Q: What is the target?

A: A bacterial protein containing an Ada DNA repair metal-binding domain. The binder is a nanobody.

Q: Here is the target sequence: MTSPDPTPKLYQLVGPDGTRYSSPDKGTLGGYRKERRYGRLDCKAARRALATGRGYEQQRVFFADEAAAIAAGYRPCAVCMPEAYKAWKTKG

And the starting nanobody: QVQLQESGGGLVQAGGSLRLSCAASGNISHDNLTGWYRQAPGKERELVAGIHYRGITFYADSVKGRFTISRDNAKNTVYLQMNSLKPEDTAVYYCAVREYDGSGGYRFKSYWGQGTQVTVSS

Here is the predicted structure of the unmutated complex.
């Protein structure tokens, strides 16, 4: 190994209390804070929204895991996580 | 306007238990997150446990299995039951409520209590 990366990229994550923090680790789930929605990192709807450049990226956040997203009051994406969404609706 | 009052702190021997209470005056919308935080001298404030209005709970790894958060909606009170206390649990414990606005988005107003001291002697 000749050298490490000089500066790691920082991501904006949301903790279980709803507050944001910076981390070099992206986490395992993505989020859209304007509607408190979370979903898979590979969600096609989220990737399309990012590609349009209409402000979605400014609202993009990430979660270490699903427990953090749920604790922060985010709901699962009905498109990429339909079973989690059905479970969330039943409890609501 | 919401005001929070913590109670239940004190001095306790290691291995002992305490129950903290966070009583709210006024109405809190049900779209809220209520949490207990602690701050030891020279350290940053950390989230210890939280409860979402849908009943979902969160615990920091350091307290999981020992602490339990619960809510009594009739009394507008959130509790933190603290068992198997250790000296490293010594801190000022703060209650906080994050009340989301009606937009359905991420914006919230935070209310903080004044704190209650917990001291665990070895």
């Amino acid at each position: 190994m000749t050298s490490p990366d000089p500066t790691p990229k920082l991501y904006q994550l949301v903790g279980p209390d709803g507050t944001r923090y910076s981390s070099p680790d992206k986490g395992t789930l993505g989020g859209y804070r304007k509607e408190r929605r979370y979903g898979r990192l590979d969600c096609k709807a989220a990737r399309r929204a990012l590609a349009t450049g209409r402000g979605y990226e400014q609202q993009r956040v990430f979660f270490a895991d699903e427990a953090a997203a749920i604790a922060a009051g985010y709901r699962p994406c009905a498109v990429c996580m339909p079973e989690a969404y059905k479970a969330w609706k039943t409890k609501g | 306007q919401v005001q929070l009052q913590e109670s239940g702190g004190g001095l306790v021997q290691a291995g002992g238990s305490l129950r903290l209470s966070c009583a709210a005056s006024g109405n809190i919308s049900h779209d809220n997150l209520t949490g207990w935080y602690r701050q030891a001298p020279g350290k940053e404030r950390e989230l210890v446990a939280g409860i979402h209005y849908r009943g979902i709970t969160f615990y920091a790894d350091s307290v999981k299995g020992r602490f339990t958060i619960s809510r009594d909606n009739a009394k507008n009170t959130v509790y933190l039951q603290m068992n198997s206390l250790k000296p490293e649990d010594t801190a000022v414990y703060y209650c906080a409520v994050r009340e989301y606005d009606g937009s359905g988005g991420y914006r919230f107003k935070s209310y903080w209590g004044q704190g209650t001291q917990v001291t665990v002697s070895s």

Where do they meet?

A: Around the target's Pro16 to Gly18, Arg33, Arg36, Ile70 to Gly73, and Trp88. All structures and outcomes here are predictions, with no measurements behind them. Numbering runs sequentially along each chain, not by an antibody scheme. Mutated residues are the binder's, and their contact partners are the target's.

Q: In CDR1, Leu33 rests against the target's Asp17 and Ala72. Would L33R give me a better binder?

A: No, a far worse one is predicted, with no reliable pose. A long, charged side chain may fit poorly here.

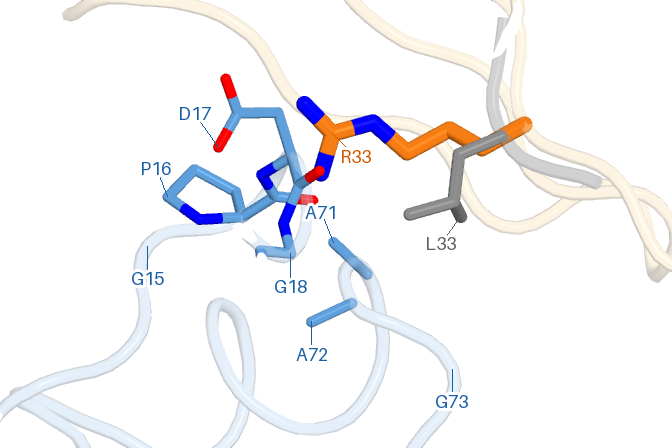
L33R overlaid on the earlier pose, with the old side chain gray, the new one orange, and target residues including Asp17 and Ala72 blue. Dashes in these pictures mark polar contacts in a single prediction; a bond that most other predictions lack is treated as absent in the text.

Q: Ile56 in CDR2 touches Ile70. In CDR3, Tyr106 meets Arg33 through packing and a backbone hydrogen bond, and Phe108 covers Gly18. Is I56K/Y106L/F108Y tighter, looser or the same?

A: Much looser, by prediction. No convincing pose emerges, and no single mutation can be blamed.

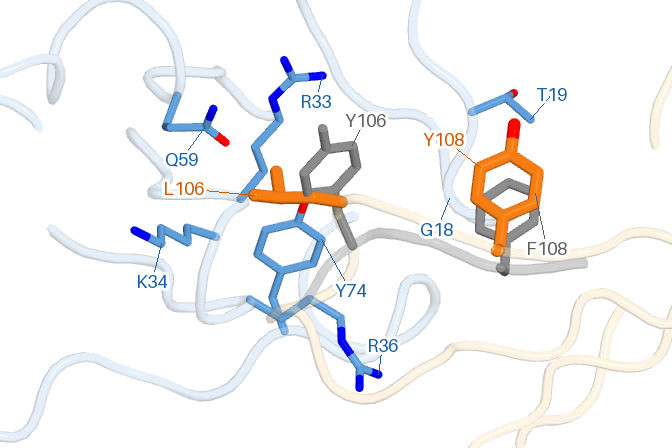
Y106L/F108Y overlaid on the earlier pose, near target Gly18 and Arg33.

Q: Does L33Y, replacing that leucine beside Asp17 and Ala72, strengthen binding?

A: No, predicted binding gets far weaker, and the placement is uncertain. Tyrosine's polar hydroxyl may be hard to accommodate.

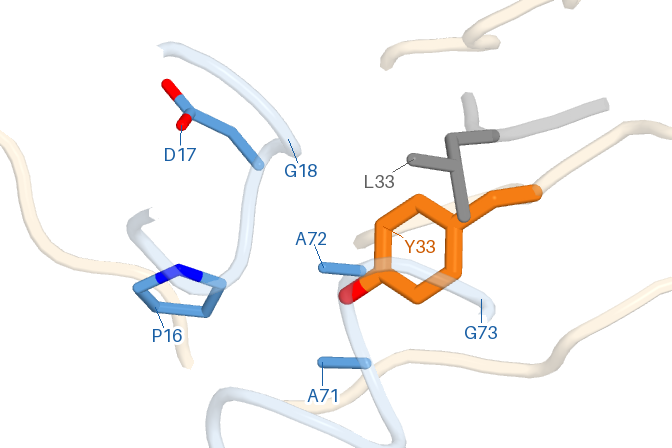
L33Y with target Pro16, Asp17 and Ala72.

Q: Arg54 in CDR2 lies against Trp88. Does R54M weaken or strengthen the grip?

A: It greatly weakens the modelled grip, leaving no dependable pose. Methionine lacks the positive charge that may favor tryptophan's aromatic ring.

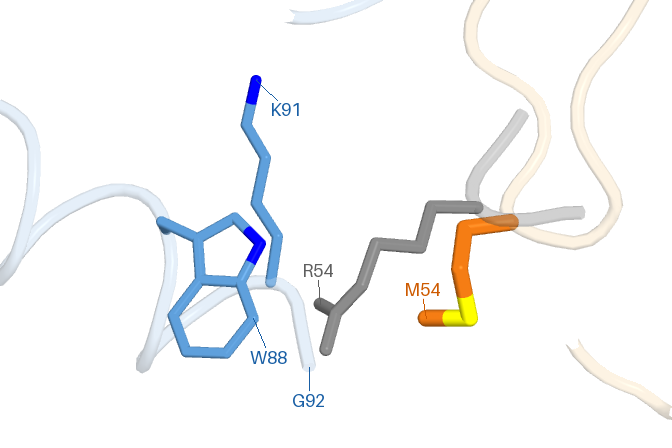
R54M overlaid on the earlier pose, near target Trp88 and Lys91.

Q: Phe108 sits on Gly18. Does F108L gain or lose affinity?

A: It gains predicted affinity and becomes the current lead. Leucine touches both Gly18 and Thr19, so a smaller side chain may suit this strand. The binder's Tyr106 also gains contact with Lys34, while its Arg98 loses a hydrogen bond to Asp17's backbone.

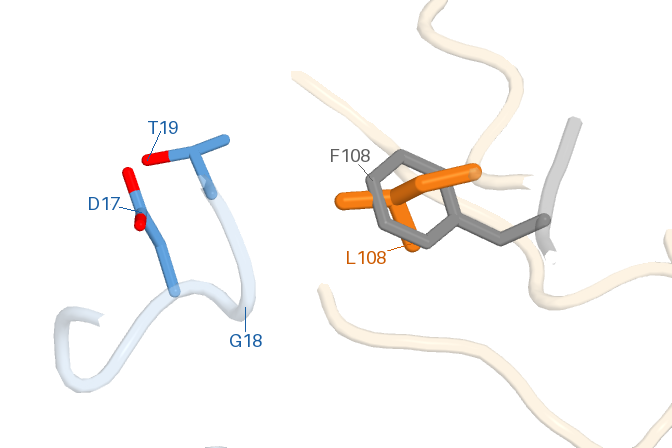
F108L with target Gly18 and Thr19.

Q: Now Leu33 touches Ala72, His52 in CDR2 touches Gly73, and Tyr106 touches Lys34 and Gln59. Would L33F/H52N/Y106L make a better binder?

A: Yes, a better one is predicted, and it becomes the current lead. Phe33 lies against Pro16 and Asp17, and Asn52 hydrogen-bonds to the backbone of Ile70 and Ala71. Leu106 touches Arg33 and Gln59, its backbone bonding to Arg33. The binder's Arg54 adds a hydrogen bond to Trp88's backbone. Ring packing and new hydrogen bonds could both help, but the credit cannot be divided.

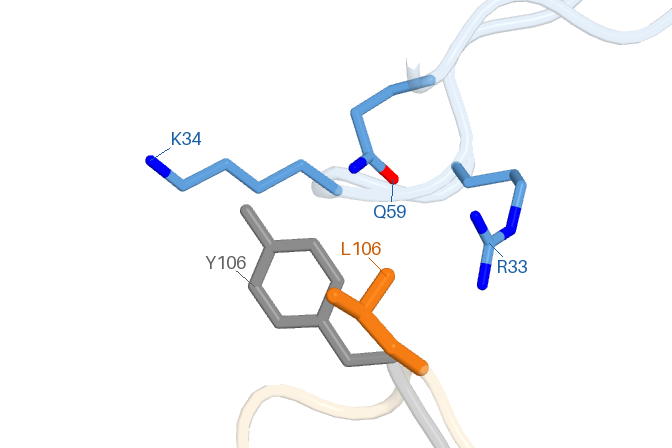
Y106L with target Arg33, Lys34 and Gln59.

Q: With Phe33 against Pro16 and Asp17, what is the verdict on F33Y?

A: Looser in the prediction. Tyrosine keeps both partners, and the binder's Leu47 regains a contact with Asp17, so the contacts don't explain it. Partly burying the hydroxyl may be costly.

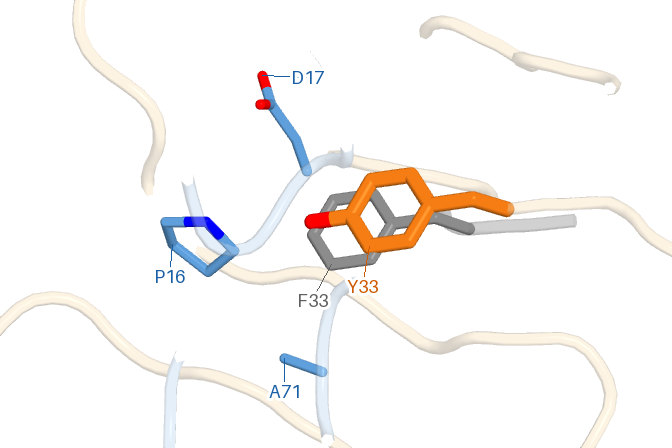
F33Y with target Pro16, Asp17 and Ala71.

Q: Leu106 touches Arg33 and Gln59, with that backbone bond to Arg33. Does L106N strengthen the hold?

A: No, predicted binding stays roughly level, and the current lead keeps leucine. Asparagine still touches Arg33 but hydrogen-bonds to Gln59 instead, plausibly an even trade.

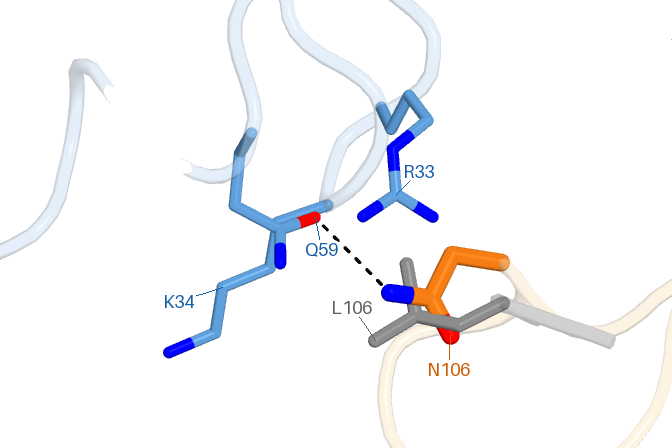
L106N with target Arg33 and Gln59.

Q: Phe58 in CDR2 meets Pro16. In CDR3, Tyr100 leans on Arg36 and hydrogen-bonds to Ala72's backbone, while Gly104 grazes Lys34. What does F58L/Y100P/G104D do to the grip?

A: It sharply weakens the predicted grip, with no trustworthy pose. Proline removes tyrosine's ring and hydroxyl and may distort the loop, though this trial doesn't isolate it.

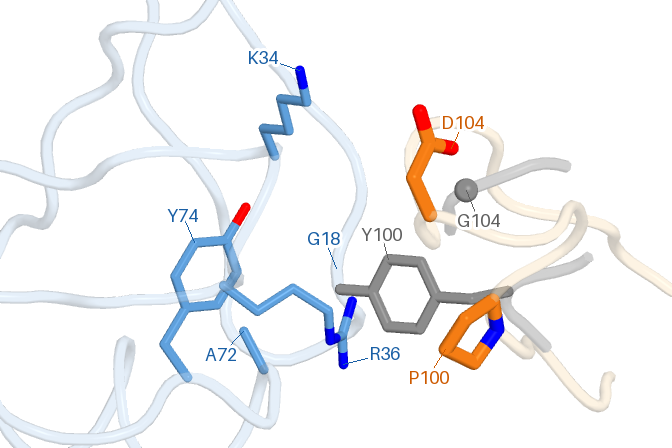
Y100P/G104D with target Lys34, Arg36 and Ala72.

Q: Arg98 in CDR3 forms a salt bridge with Asp17 and presses against it and Thr19. Does R98V gain or lose affinity?

A: It loses computed affinity. Short, neutral valine only brushes Asp17, so the missing salt bridge is a likely cause.

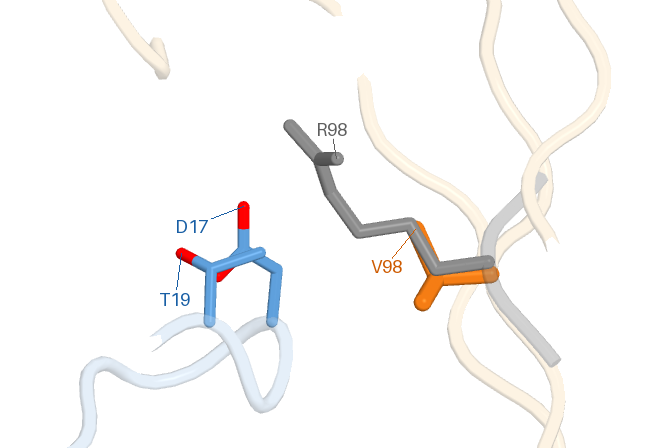
R98V with target Asp17 and Thr19.

Q: Leu108 covers Gly18 and Thr19. Would L108D give me a better binder?

A: No, an equivalent one is predicted, so leucine stays. Aspartate finds no lasting partner. The binder's Arg54, Arg98 and Leu106 each lose an interaction, but its Leu47 reaches Asp17, and its Gly104 and Gly105 backbones bond to Arg33 and Tyr74 respectively. These shifts may cancel out.

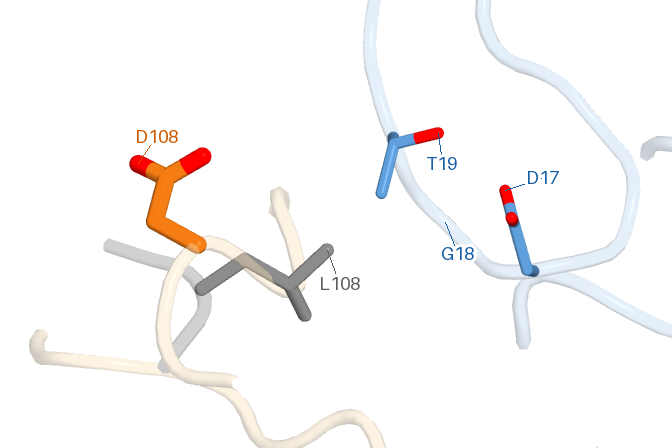
L108D with target Gly18 and Thr19.

Q: Ile56 rests on Ile70. Is I56D tighter, looser or the same?

A: Tighter, as modelled, making it the current lead. Aspartate keeps the Ile70 contact and adds a salt bridge to Lys91. That charge pairing probably explains the gain.

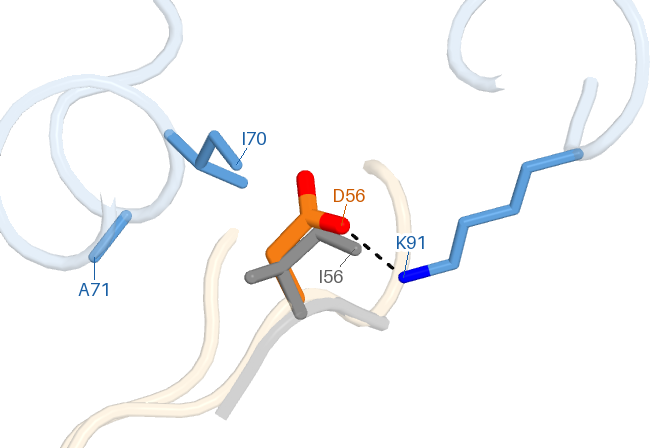
I56D with target Ile70 and Lys91.

Q: Arg54 lies on Trp88 and hydrogen-bonds to its backbone. Does R54D strengthen binding?

A: No, expected binding gets much weaker. Aspartate loses Trp88 and only skims Lys91. Together with the methionine result, this suggests that arginine's long, positively charged side chain matters.

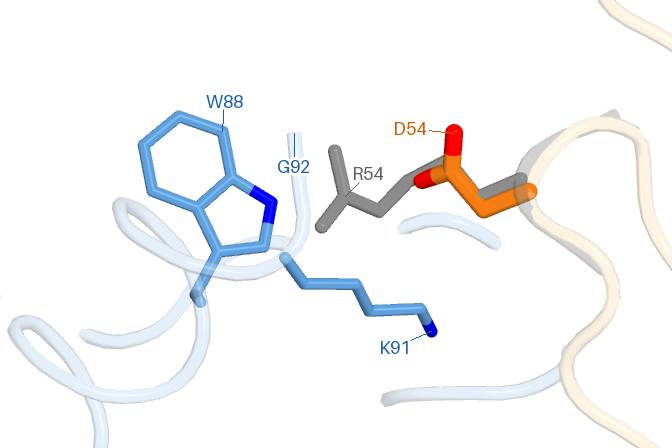
R54D with target Trp88 and Lys91.

Q: Asn52 bonds to the backbone of Ile70 and Ala71 and nestles against Ala71. Does N52L weaken or strengthen the grip?

A: It severely weakens the predicted grip, and no clear pose forms. Leucine is similar in size but cannot make those hydrogen bonds, which is probably why.

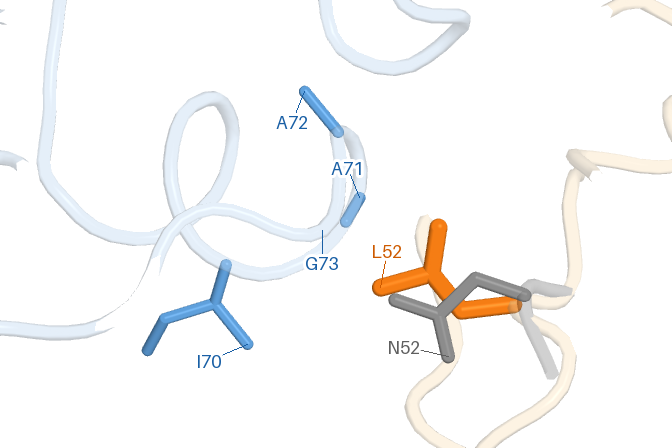
N52L overlaid on the earlier pose, near target Ile70 and Ala71.

Q: Phe33 still touches Pro16 and Asp17. With the binder's Asp56 in place, does F33Y gain or lose affinity?

A: It loses predicted affinity again. Both contacts persist and the binder's Leu47 reaches Asp17, as before, so the hydroxyl remains the suspect.

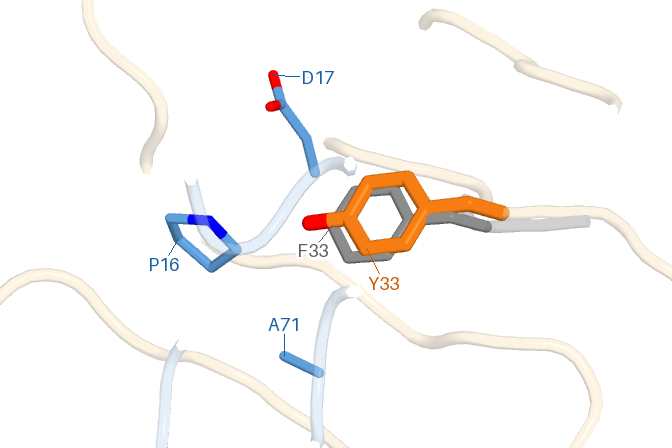
F33Y beside target Pro16 and Asp17.

Q: Asn52 holds Ile70 and Ala71, Arg54 holds Trp88, and Leu108 covers Gly18 and Thr19. Would N52L/R54Y/L108A make a better binder?

A: No, a far worse one is expected, without a settled pose. N52L alone does similar damage and could suffice, leaving the other mutations' effects unknown.

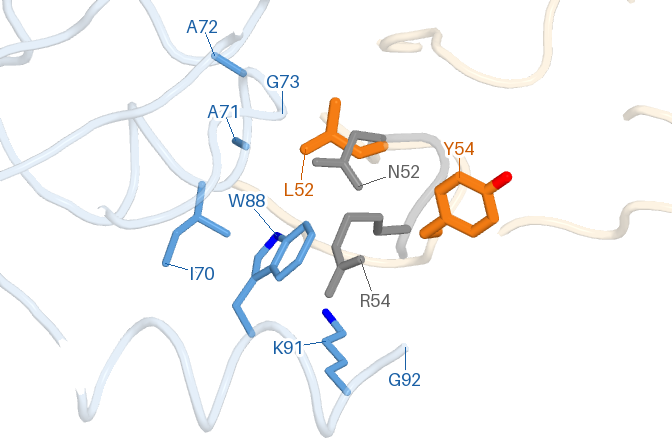
N52L/R54Y overlaid on the earlier pose, near target Ile70, Ala71 and Trp88.

Q: Asp56 meets Ile70 and Lys91, Phe58 meets Pro16, and Leu108 meets Gly18 and Thr19. What is the verdict on D56E/F58L/L108Q?

A: Far looser, by prediction. Yet Glu56 keeps the packing and salt bridge, Leu58 touches Pro16, Ala67 and Ala71, and Gln108 touches Gly18 and bonds to Asp17's backbone. These contacts leave the loss unexplained.

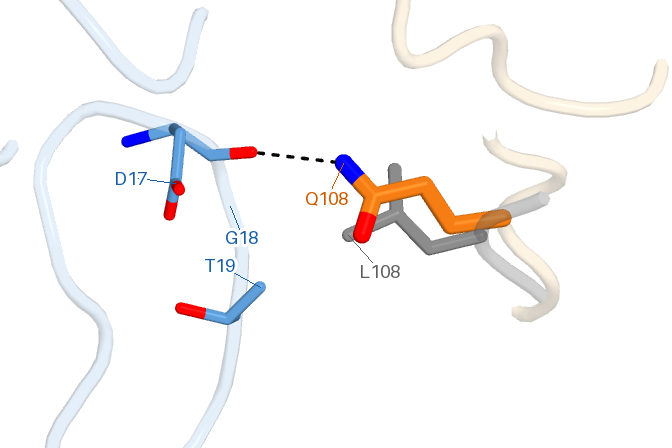
L108Q with target Asp17, Gly18 and Thr19.

Q: Leu106 now touches Arg33 and Lys34, its backbone bonding to Arg33. Does L106D strengthen the hold?

A: No, modelled binding gets far weaker. The binder adopts a different pose, where aspartate has no stable contact. Since asparagine is tolerated here, the negative charge may be responsible, despite the positive target residues nearby.

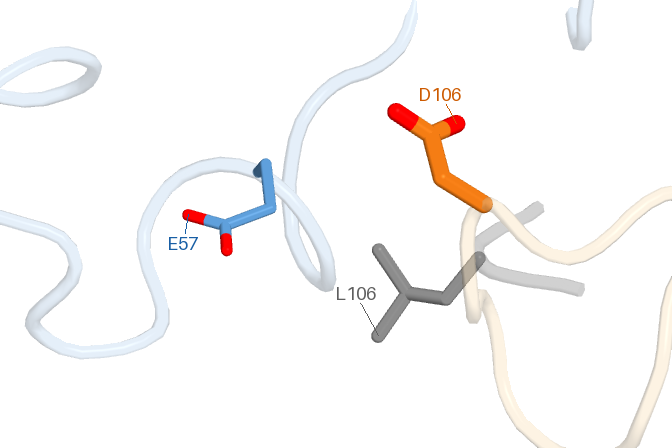
L106D, with the old binder overlaid on the new pose, near target Glu57.

Q: Which design is best overall?

A: The one carrying L33F/H52N/I56D/Y106L/F108L. It is predicted to bind far better than the start, with a confidently modelled interface.

Its sequence is: QVQLQESGGGLVQAGGSLRLSCAASGNISHDNFTGWYRQAPGKERELVAGINYRGDTFYADSVKGRFTISRDNAKNTVYLQMNSLKPEDTAVYYCAVREYDGSGGLRLKSYWGQGTQVTVSS

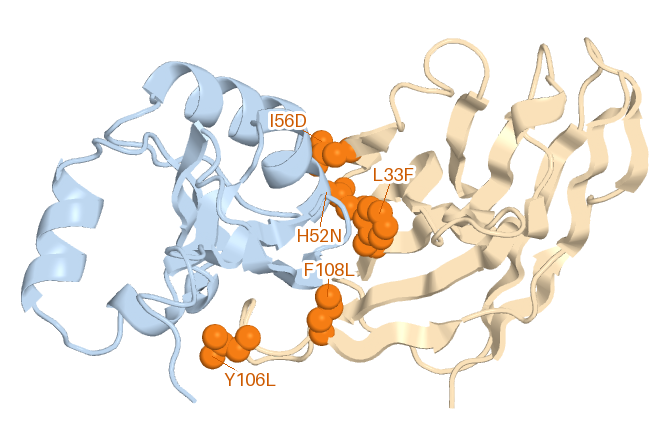
The whole final complex, with the target pale blue, the binder pale orange, and side chains that differ from the start as orange spheres.

Q: What does this target want from a binder?

A: The predictions favor a polar CDR2: asparagine at 52 for the target's Ile70 and Ala71 backbone, arginine at 54 for Trp88, and aspartate at 56 for Lys91. At the target's Pro16 and Asp17 loop, they favor nonpolar phenylalanine at 33 and a salt-bridging arginine at 98.

The binder also retains Asp31 and Tyr100 against Arg36, Tyr37 against Asp17, and Leu47 and Phe58 against Pro16, though none is tested alone. Binder position 106 accepts leucine or asparagine, while 108 prefers leucine to phenylalanine and tolerates aspartate.

The predictions argue against arginine or tyrosine at 33, leucine at 52, aspartate at 106, and giving up the arginine at 54 or 98.